The target is a type II toxin-antitoxin system RelE/ParE family toxin from Lactococcus.

Target sequence: MNNVRLSTKAARDLERLRDFLYYQTRSRQVLRKFDREFENAKDSISKNPSGYPLLEHNKKIRKKYQWKYWYFFIDYSDEVVIQRIFHESENWLNNLE

Starting nanobody, numbered sequentially along the chain: QVQLQESGGGLVQPGGSLRLSCAASGFSMNIYLTSWVRQAPGEGREWVSDIGLFFGRQFYADSVKGRFTIARDNVKNTLYLLMDSLKSDDTAVYYCARRNYFPGVFDGEFTHWGQGTQVTVSS

Predicted complex (target, then binder):
Amino acid sequence: MNNVRLSTKAARDLERLRDFLYYQTRSRQVLRKFDREFENAKDSISKNPSGYPLLEHNKKIRKKYQWKYWYFFIDYSDEVVIQRIFHESENWLNNLE
Amino acid sequence: QVQLQESGGGLVQPGGSLRLSCAASGFSMNIYLTSWVRQAPGEGREWVSDIGLFFGRQFYADSVKGRFTIARDNVKNTLYLLMDSLKSDDTAVYYCARRNYFPGVFDGEFTHWGQGTQVTVSS
């Protein structure tokens, strides 16, 4: 199992996405689903980070799809860092740094 | 018309405190995320802090964690930055800035800026 943490940008992405989801649905139940799927995504990345595809334009960044969201991460030698999180409908290609 | 107005800057000694305010008009801070950003002389802009819209999670740059506190008053439509234990490295113009990203994000950049307020920390 690899140690997985969020970058500051990814943690801010998570808050932004929870804000939007609550704004649209007003549902704590939907937020709990989001939070569970986020934990599931972290667990999957932790178990096999190399099992996810590299980006064409940046061969350090891998992407994982989990329940409507893309998780972009880098697998470092001593940890895995989620760099950004975007909803599937967002134009994430132009917003990765 | 979107406007952001910072105030509360000034000259302080190291270890001192200041409280900055950013009054917003033409949009609601409970809908659009507004951030503190600073620019030291001869340097690029550095994001400092923001706070979530509905759940109030506070985020800080590593350089200011434990010393700065962000708060928002949605009734007054005002964002605050309480700065404690100020250091010379905190000398900068402090801006509040808004992205155009909730919902439908992804120009990714700050689109609206205040005029800034000068903070100077000198011994």

Every structure and effect described here comes from computational prediction, and none is measured.

The first design carries F106G and is predicted to bind more strongly than the starting nanobody. In CDR3, F106 lies against the target's R16, F86, E90 and N95, whereas glycine only grazes R16, F86 and E90. Meanwhile the binder's D107 gains a salt bridge to target R12, so a more flexible loop may be making up for the lost ring. F106G is carried forward.

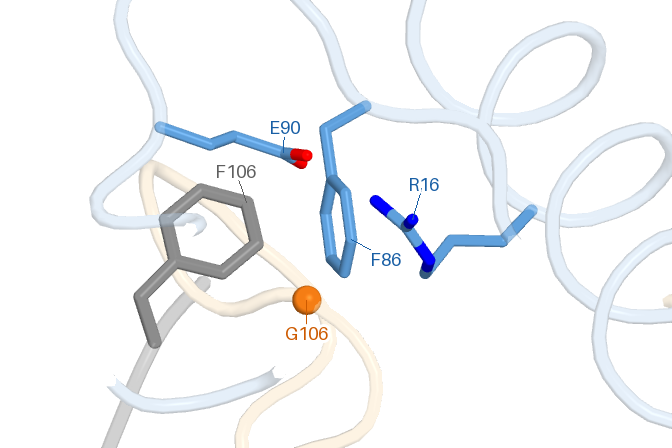
F106G beside target R16, F86 and E90, with the old binder laid onto the new pose, the old side chain gray, the new residue orange and the target's residues blue. The close-ups each come from a single predicted structure, whose polar contacts are dashed; the discussion ignores those that don't recur across predictions.

With G52R and F55A together, predicted binding is far weaker than that of the best design so far. In CDR2, G52 sits just within reach of target E15 and D19, and F55 rests on target R18, Y22 and L31. The variant cannot be placed reliably. Arginine might seem suited to the nearby acids, but it may lack room, and alanine gives up the ring at 55. Either could be responsible.

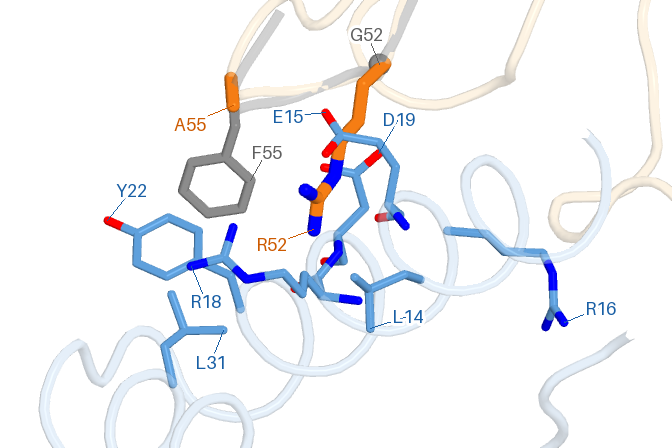
G52R and F55A laid onto the earlier design's pose, near target E15, R18, D19, Y22 and L31.

For Y101N with G104T, the prediction is that binding improves. Y101 in CDR3 leans on target R16, while asparagine makes no lasting contact. Position 104 goes from no consistent contact to brushing target R16 and E90. These contacts do not explain the gain, and neither replacement can be credited alone. Both are kept.

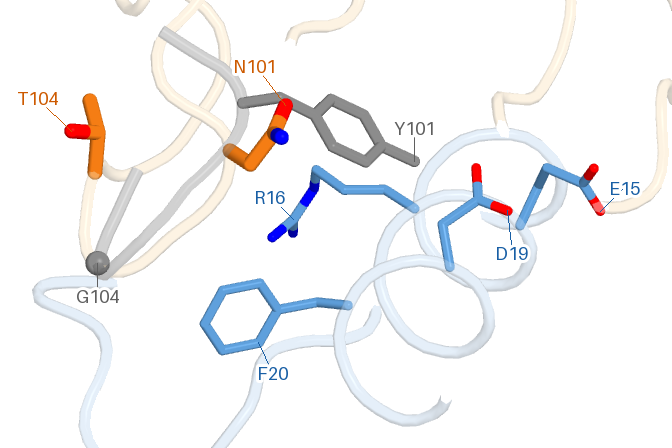
Y101N and G104T, with target E15, R16, D19 and F20.

After F54Q, modelled binding is sharply reduced. The backbone of this CDR2 residue still hydrogen-bonds to target D19, but where phenylalanine packs against target D19, Y22 and Y23, glutamine packs against Y22 alone. A flexible polar side chain is probably a poor substitute for a broad ring beside these tyrosines.

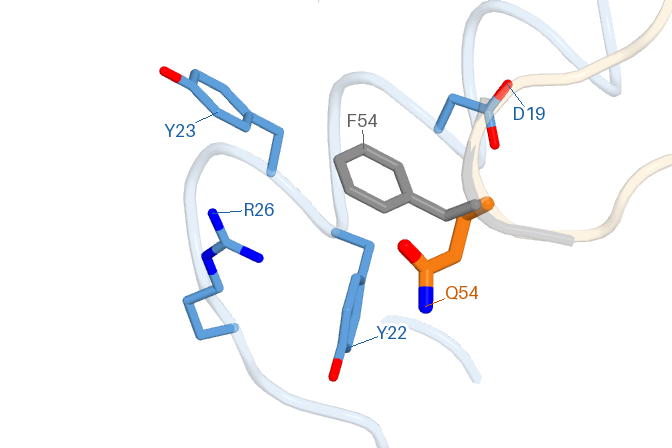
F54Q, with target D19, Y22, Y23 and R26.

Judged against the best design so far, L53A with F55T greatly diminishes predicted binding. Alanine at 53 keeps leucine's backbone hydrogen bond and packing with target D19. Threonine at 55 leaves the target's R18, Y22 and L31 and instead touches and hydrogen-bonds to E15. The nanobody shifts, bringing its I31, L33 and N101 against target Y23, R16 and F20, respectively, while its F54 loses target Y23 and its R57 loses target E15. The new contacts apparently do not repay the disruption of CDR2.

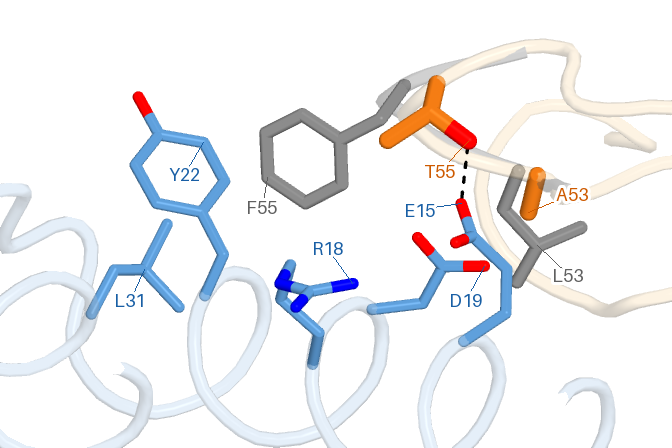
L53A and F55T, with target E15, R18, D19, Y22 and L31.

The design with G106F and D107L ranks higher for predicted binding than the best design so far. Beforehand, G106 skims target R84 and F86, and D107 has its salt bridge with target R84. Afterwards, F106 meets target E90, while L107 lies along target R16 and hydrogen-bonds to E90 through its backbone. The binder's V105 also gains a backbone hydrogen bond to target R16 and packing against H87. Better seating of the loop seems to outweigh the salt bridge, and since removing F106 helped earlier, the ring's value probably depends on its neighbours. Both replacements are carried forward.

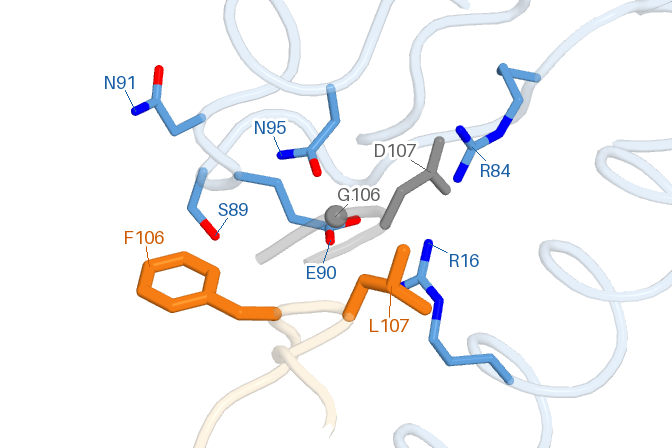
G106F and D107L, with the old binder laid onto the new pose, near target R16, R84, S89, E90 and N95.

The next design carries F59Y and is expected to bind far more weakly than the best design so far. F59 in CDR2 sits against A11, R12 and E15 on a target helix, and with tyrosine no dependable binding arrangement emerges. The only addition is a hydroxyl, which suggests that the site lacks either room or a hydrogen-bond partner at the ring's tip.

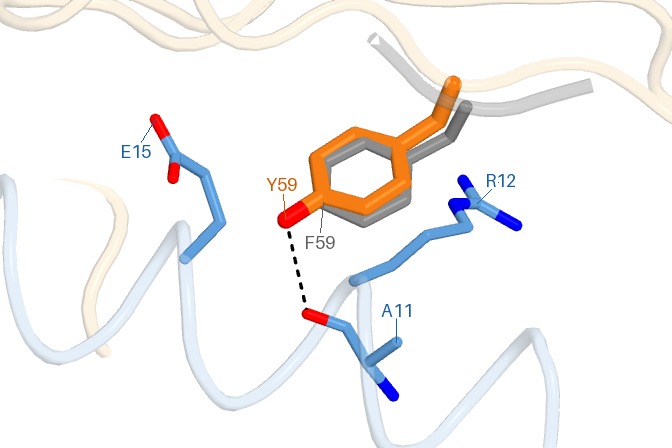
F59Y, with target A11, R12 and E15.

For the G52K and F55Y variant, computed binding is much weaker than that of the best design so far. G52 lightly touches target E15 and D19, and F55 covers target R18, Y22 and L31, but the variant's position is too uncertain to assign contacts. Once more a long basic residue at 52 accompanies a change at 55, so possible crowding by lysine cannot be separated from any cost of the hydroxyl.

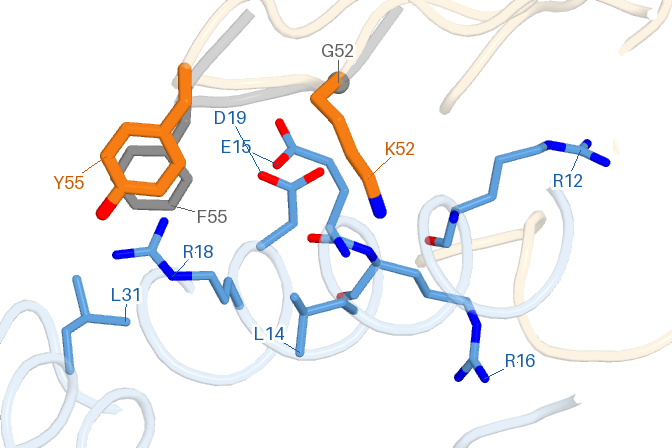
G52K and F55Y laid onto the earlier design's pose, near target E15, R18, D19 and L31.

The upshot of G56F with R57K is that predicted binding deteriorates. At 56 in CDR2, phenylalanine only brushes target E15, as glycine does, so its bulk adds little. Lysine at 57 still lies against E15 but lacks the backbone hydrogen bond made with arginine. Since the charge is conserved, a change in loop geometry from either replacement is a plausible cause.

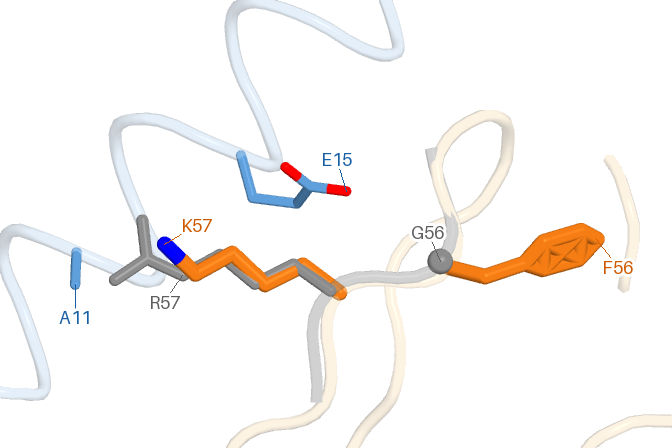
G56F and R57K, with target A11 and E15.

Following L53K and G56H, predicted binding is greatly reduced. Lysine preserves leucine's packing and backbone hydrogen bond with target D19, and histidine, like glycine, makes only glancing contact with target E15. The contacts do not account for the drop. Both designs that replace G56 fare worse, so the loop may need glycine's conformational freedom, although neither isolates it.

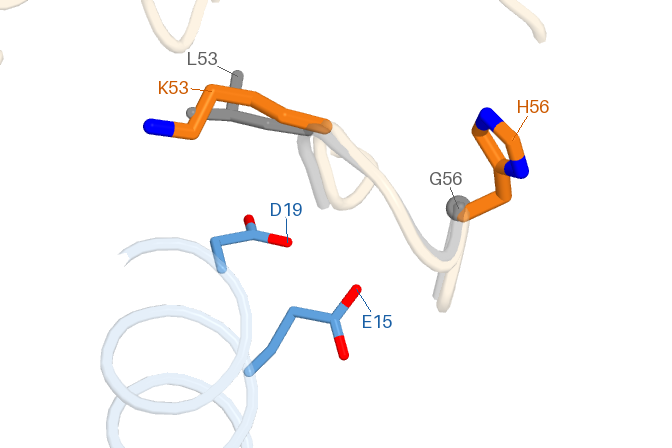
L53K and G56H, with target E15 and D19.

Relative to the best design so far, F55V gives greatly diminished binding in the prediction. Phenylalanine spans target R18, Y22 and L31, whereas the valine variant finds no convincing place on the target. This replacement isolates position 55 and suggests that hydrophobicity is not enough: a short, branched side chain probably lacks the reach and flat face of the ring.

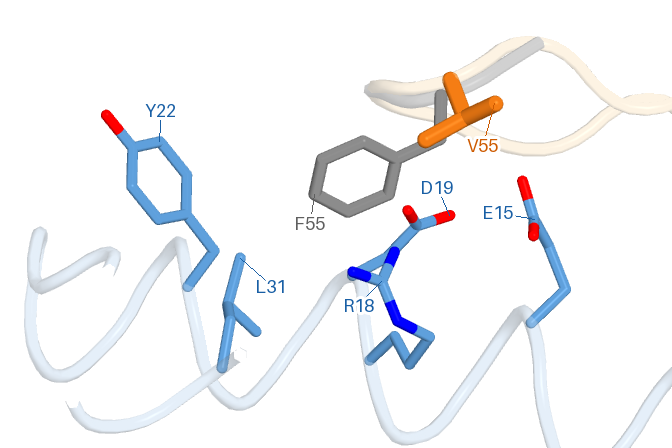
F55V, with target E15, R18, D19, Y22 and L31.

Set beside the best design so far, the F55W and F59Y variant ranks far lower for predicted binding. The original rings lie on target R18, Y22 and L31 and on target A11, R12 and E15, respectively. Both positions remain aromatic, yet the complex becomes poorly defined. F59Y does that by itself, so this design says little about tryptophan at 55.

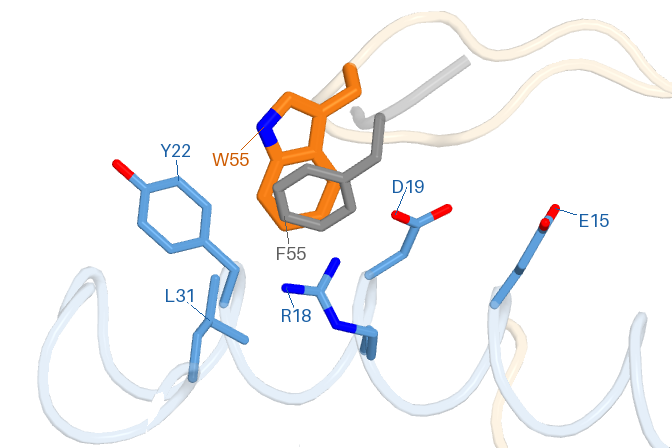
F55W, with target E15, R18, D19, Y22 and L31.

A design combining F54I and L107V is predicted to bind much more weakly than the best design so far. Isoleucine at 54 keeps the contacts with target D19 and Y22 but loses Y23, and the binder's L53 stops packing against D19. Valine at 107 retains target R16 and the backbone hydrogen bond to E90, and adds F86. The loss of Y23 echoes F54Q and points toward position 54, though L107V may contribute.

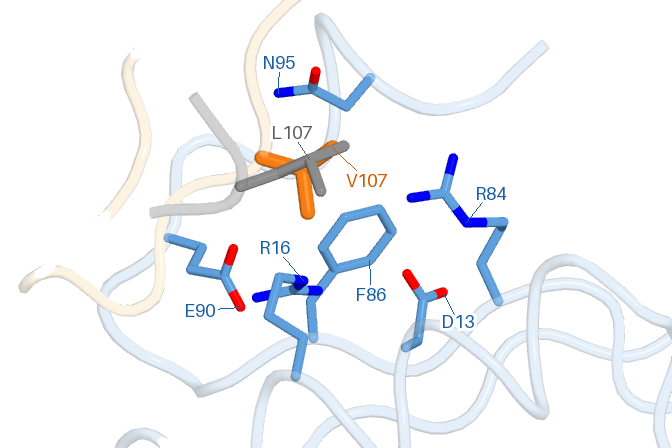
L107V, with target R16, F86, E90 and N95.

With V105P, modelled binding is stronger than that of the best design so far. Proline keeps this CDR3 position's backbone hydrogen bond to target R16 and its packing against F20 and H87. It gives up valine's contact with target E90, while the neighbouring binder residue F106 gains target H87. Proline restricts the backbone and may hold the loop in a shape that suits this surface. V105P is kept.

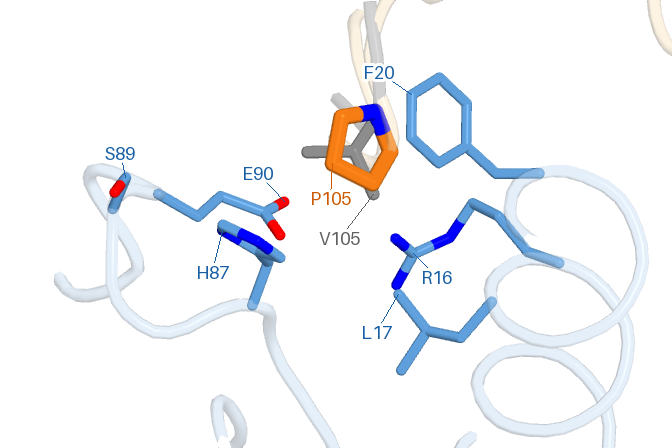
V105P, with target R16, F20, H87 and E90.

The result for F55K with F59K is that predicted binding deteriorates severely. The rings that rest on target R18, Y22 and L31 and on target A11, R12 and E15 are both gone, and no trustworthy pose remains. Lysine offers no flat packing surface and would bring positive charge near the target's arginines. Both effects may matter, and the positions cannot be separated here.

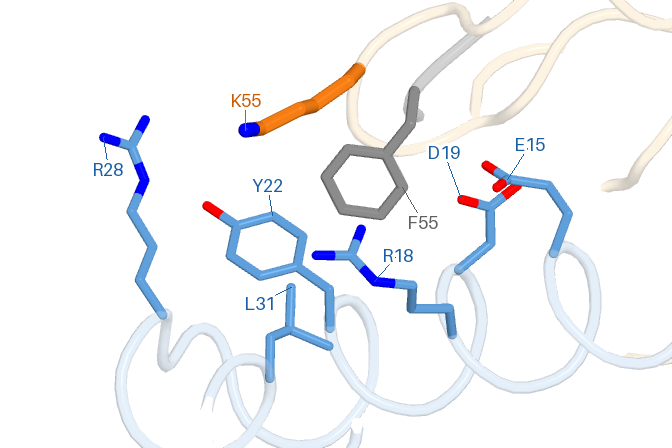
F55K, with target R18, Y22, R28 and L31.

After R57N and R99S, computed binding is steeply reduced. R57 lies against target E15 and hydrogen-bonds to it through the backbone, while R99 in CDR3 sits near the like-charged target R12. Removing that repulsion might look helpful, but the variant has no well-defined bound position. Asparagine may be too short to cover E15, or R99 may support its own loop.

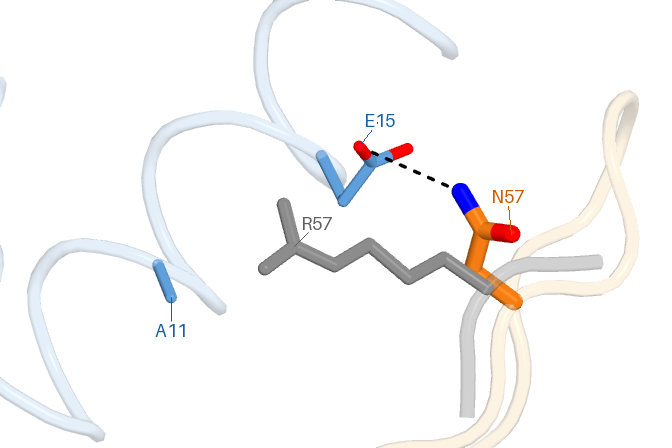
R57N, with target A11 and E15.

Compared with the best design so far, D50S with F102W gives much diminished predicted binding. D50 in CDR2 forms a salt bridge with target R12, and F102 in CDR3 rests against target Y23. The variant cannot be positioned with confidence. Serine removes the charge that pairs with R12, and tryptophan may be too bulky beside Y23, but their shares in the loss are unknown.

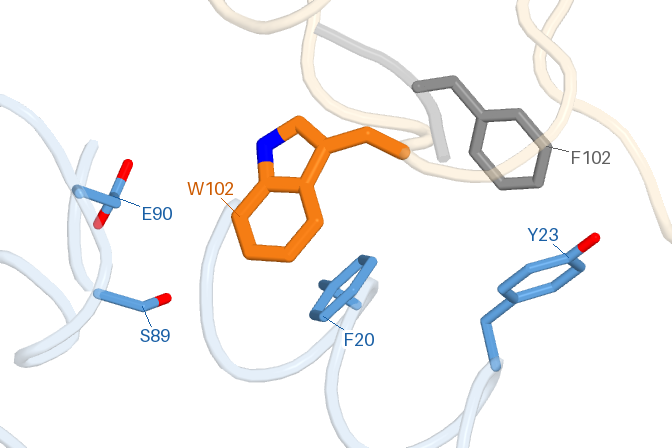
F102W, with target F20, Y23, S89 and E90.

The best design overall is the one produced by V105P, which ranks far above the start for predicted binding and has a confidently modelled interface. It carries Y101N, G104T, V105P and D107L, all in CDR3, with position 106 back at its original phenylalanine.

Final sequence: QVQLQESGGGLVQPGGSLRLSCAASGFSMNIYLTSWVRQAPGEGREWVSDIGLFFGRQFYADSVKGRFTIARDNVKNTLYLLMDSLKSDDTAVYYCARRNNFPTPFLGEFTHWGQGTQVTVSS

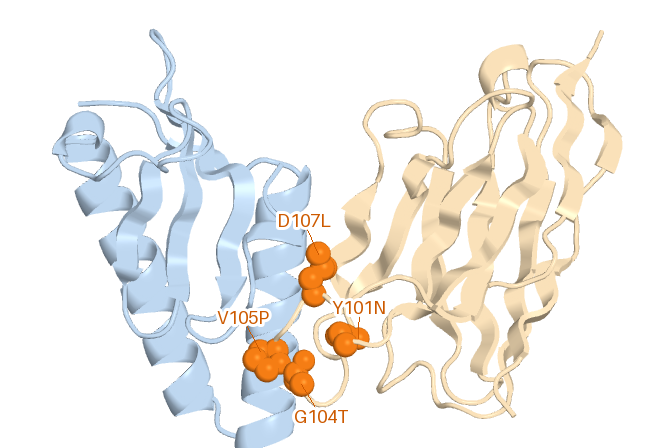
The whole final complex, with the target pale blue, the binder pale orange and the side chains that differ from the start as orange spheres.

Against this target, the predictions favor a binder that lays CDR2 phenylalanines on the helical surface: F54 on target D19, Y22 and Y23, F55 on target R18, Y22 and L31, and F59 on target A11, R12 and E15. The evidence is firmest here, because a single replacement at each position causes a large predicted loss. Around these rings, framework W47 covers target T8 and R12, the acidic D50 pairs with target R12, the backbones of L53 and F54 hydrogen-bond to target D19, and R57 holds target E15. W47 is never varied, and D50, L53 and R57 change only alongside other residues, so their individual importance is less certain.

In CDR3, the predictions favor mostly nonpolar side chains on a backbone that can hydrogen-bond to target R16 and E90. F102 meets target Y23, P105 sits against target F20 and H87, F106 covers target H87, S89 and E90, and L107 lies on target R16 and N95.

The replacements to avoid are those that shrink the CDR2 rings or make them more polar, even by one hydroxyl at 59. Large residues at the binder's G52 and G56 also look unfavorable, as does losing D50 or R57, though only on the evidence of paired replacements.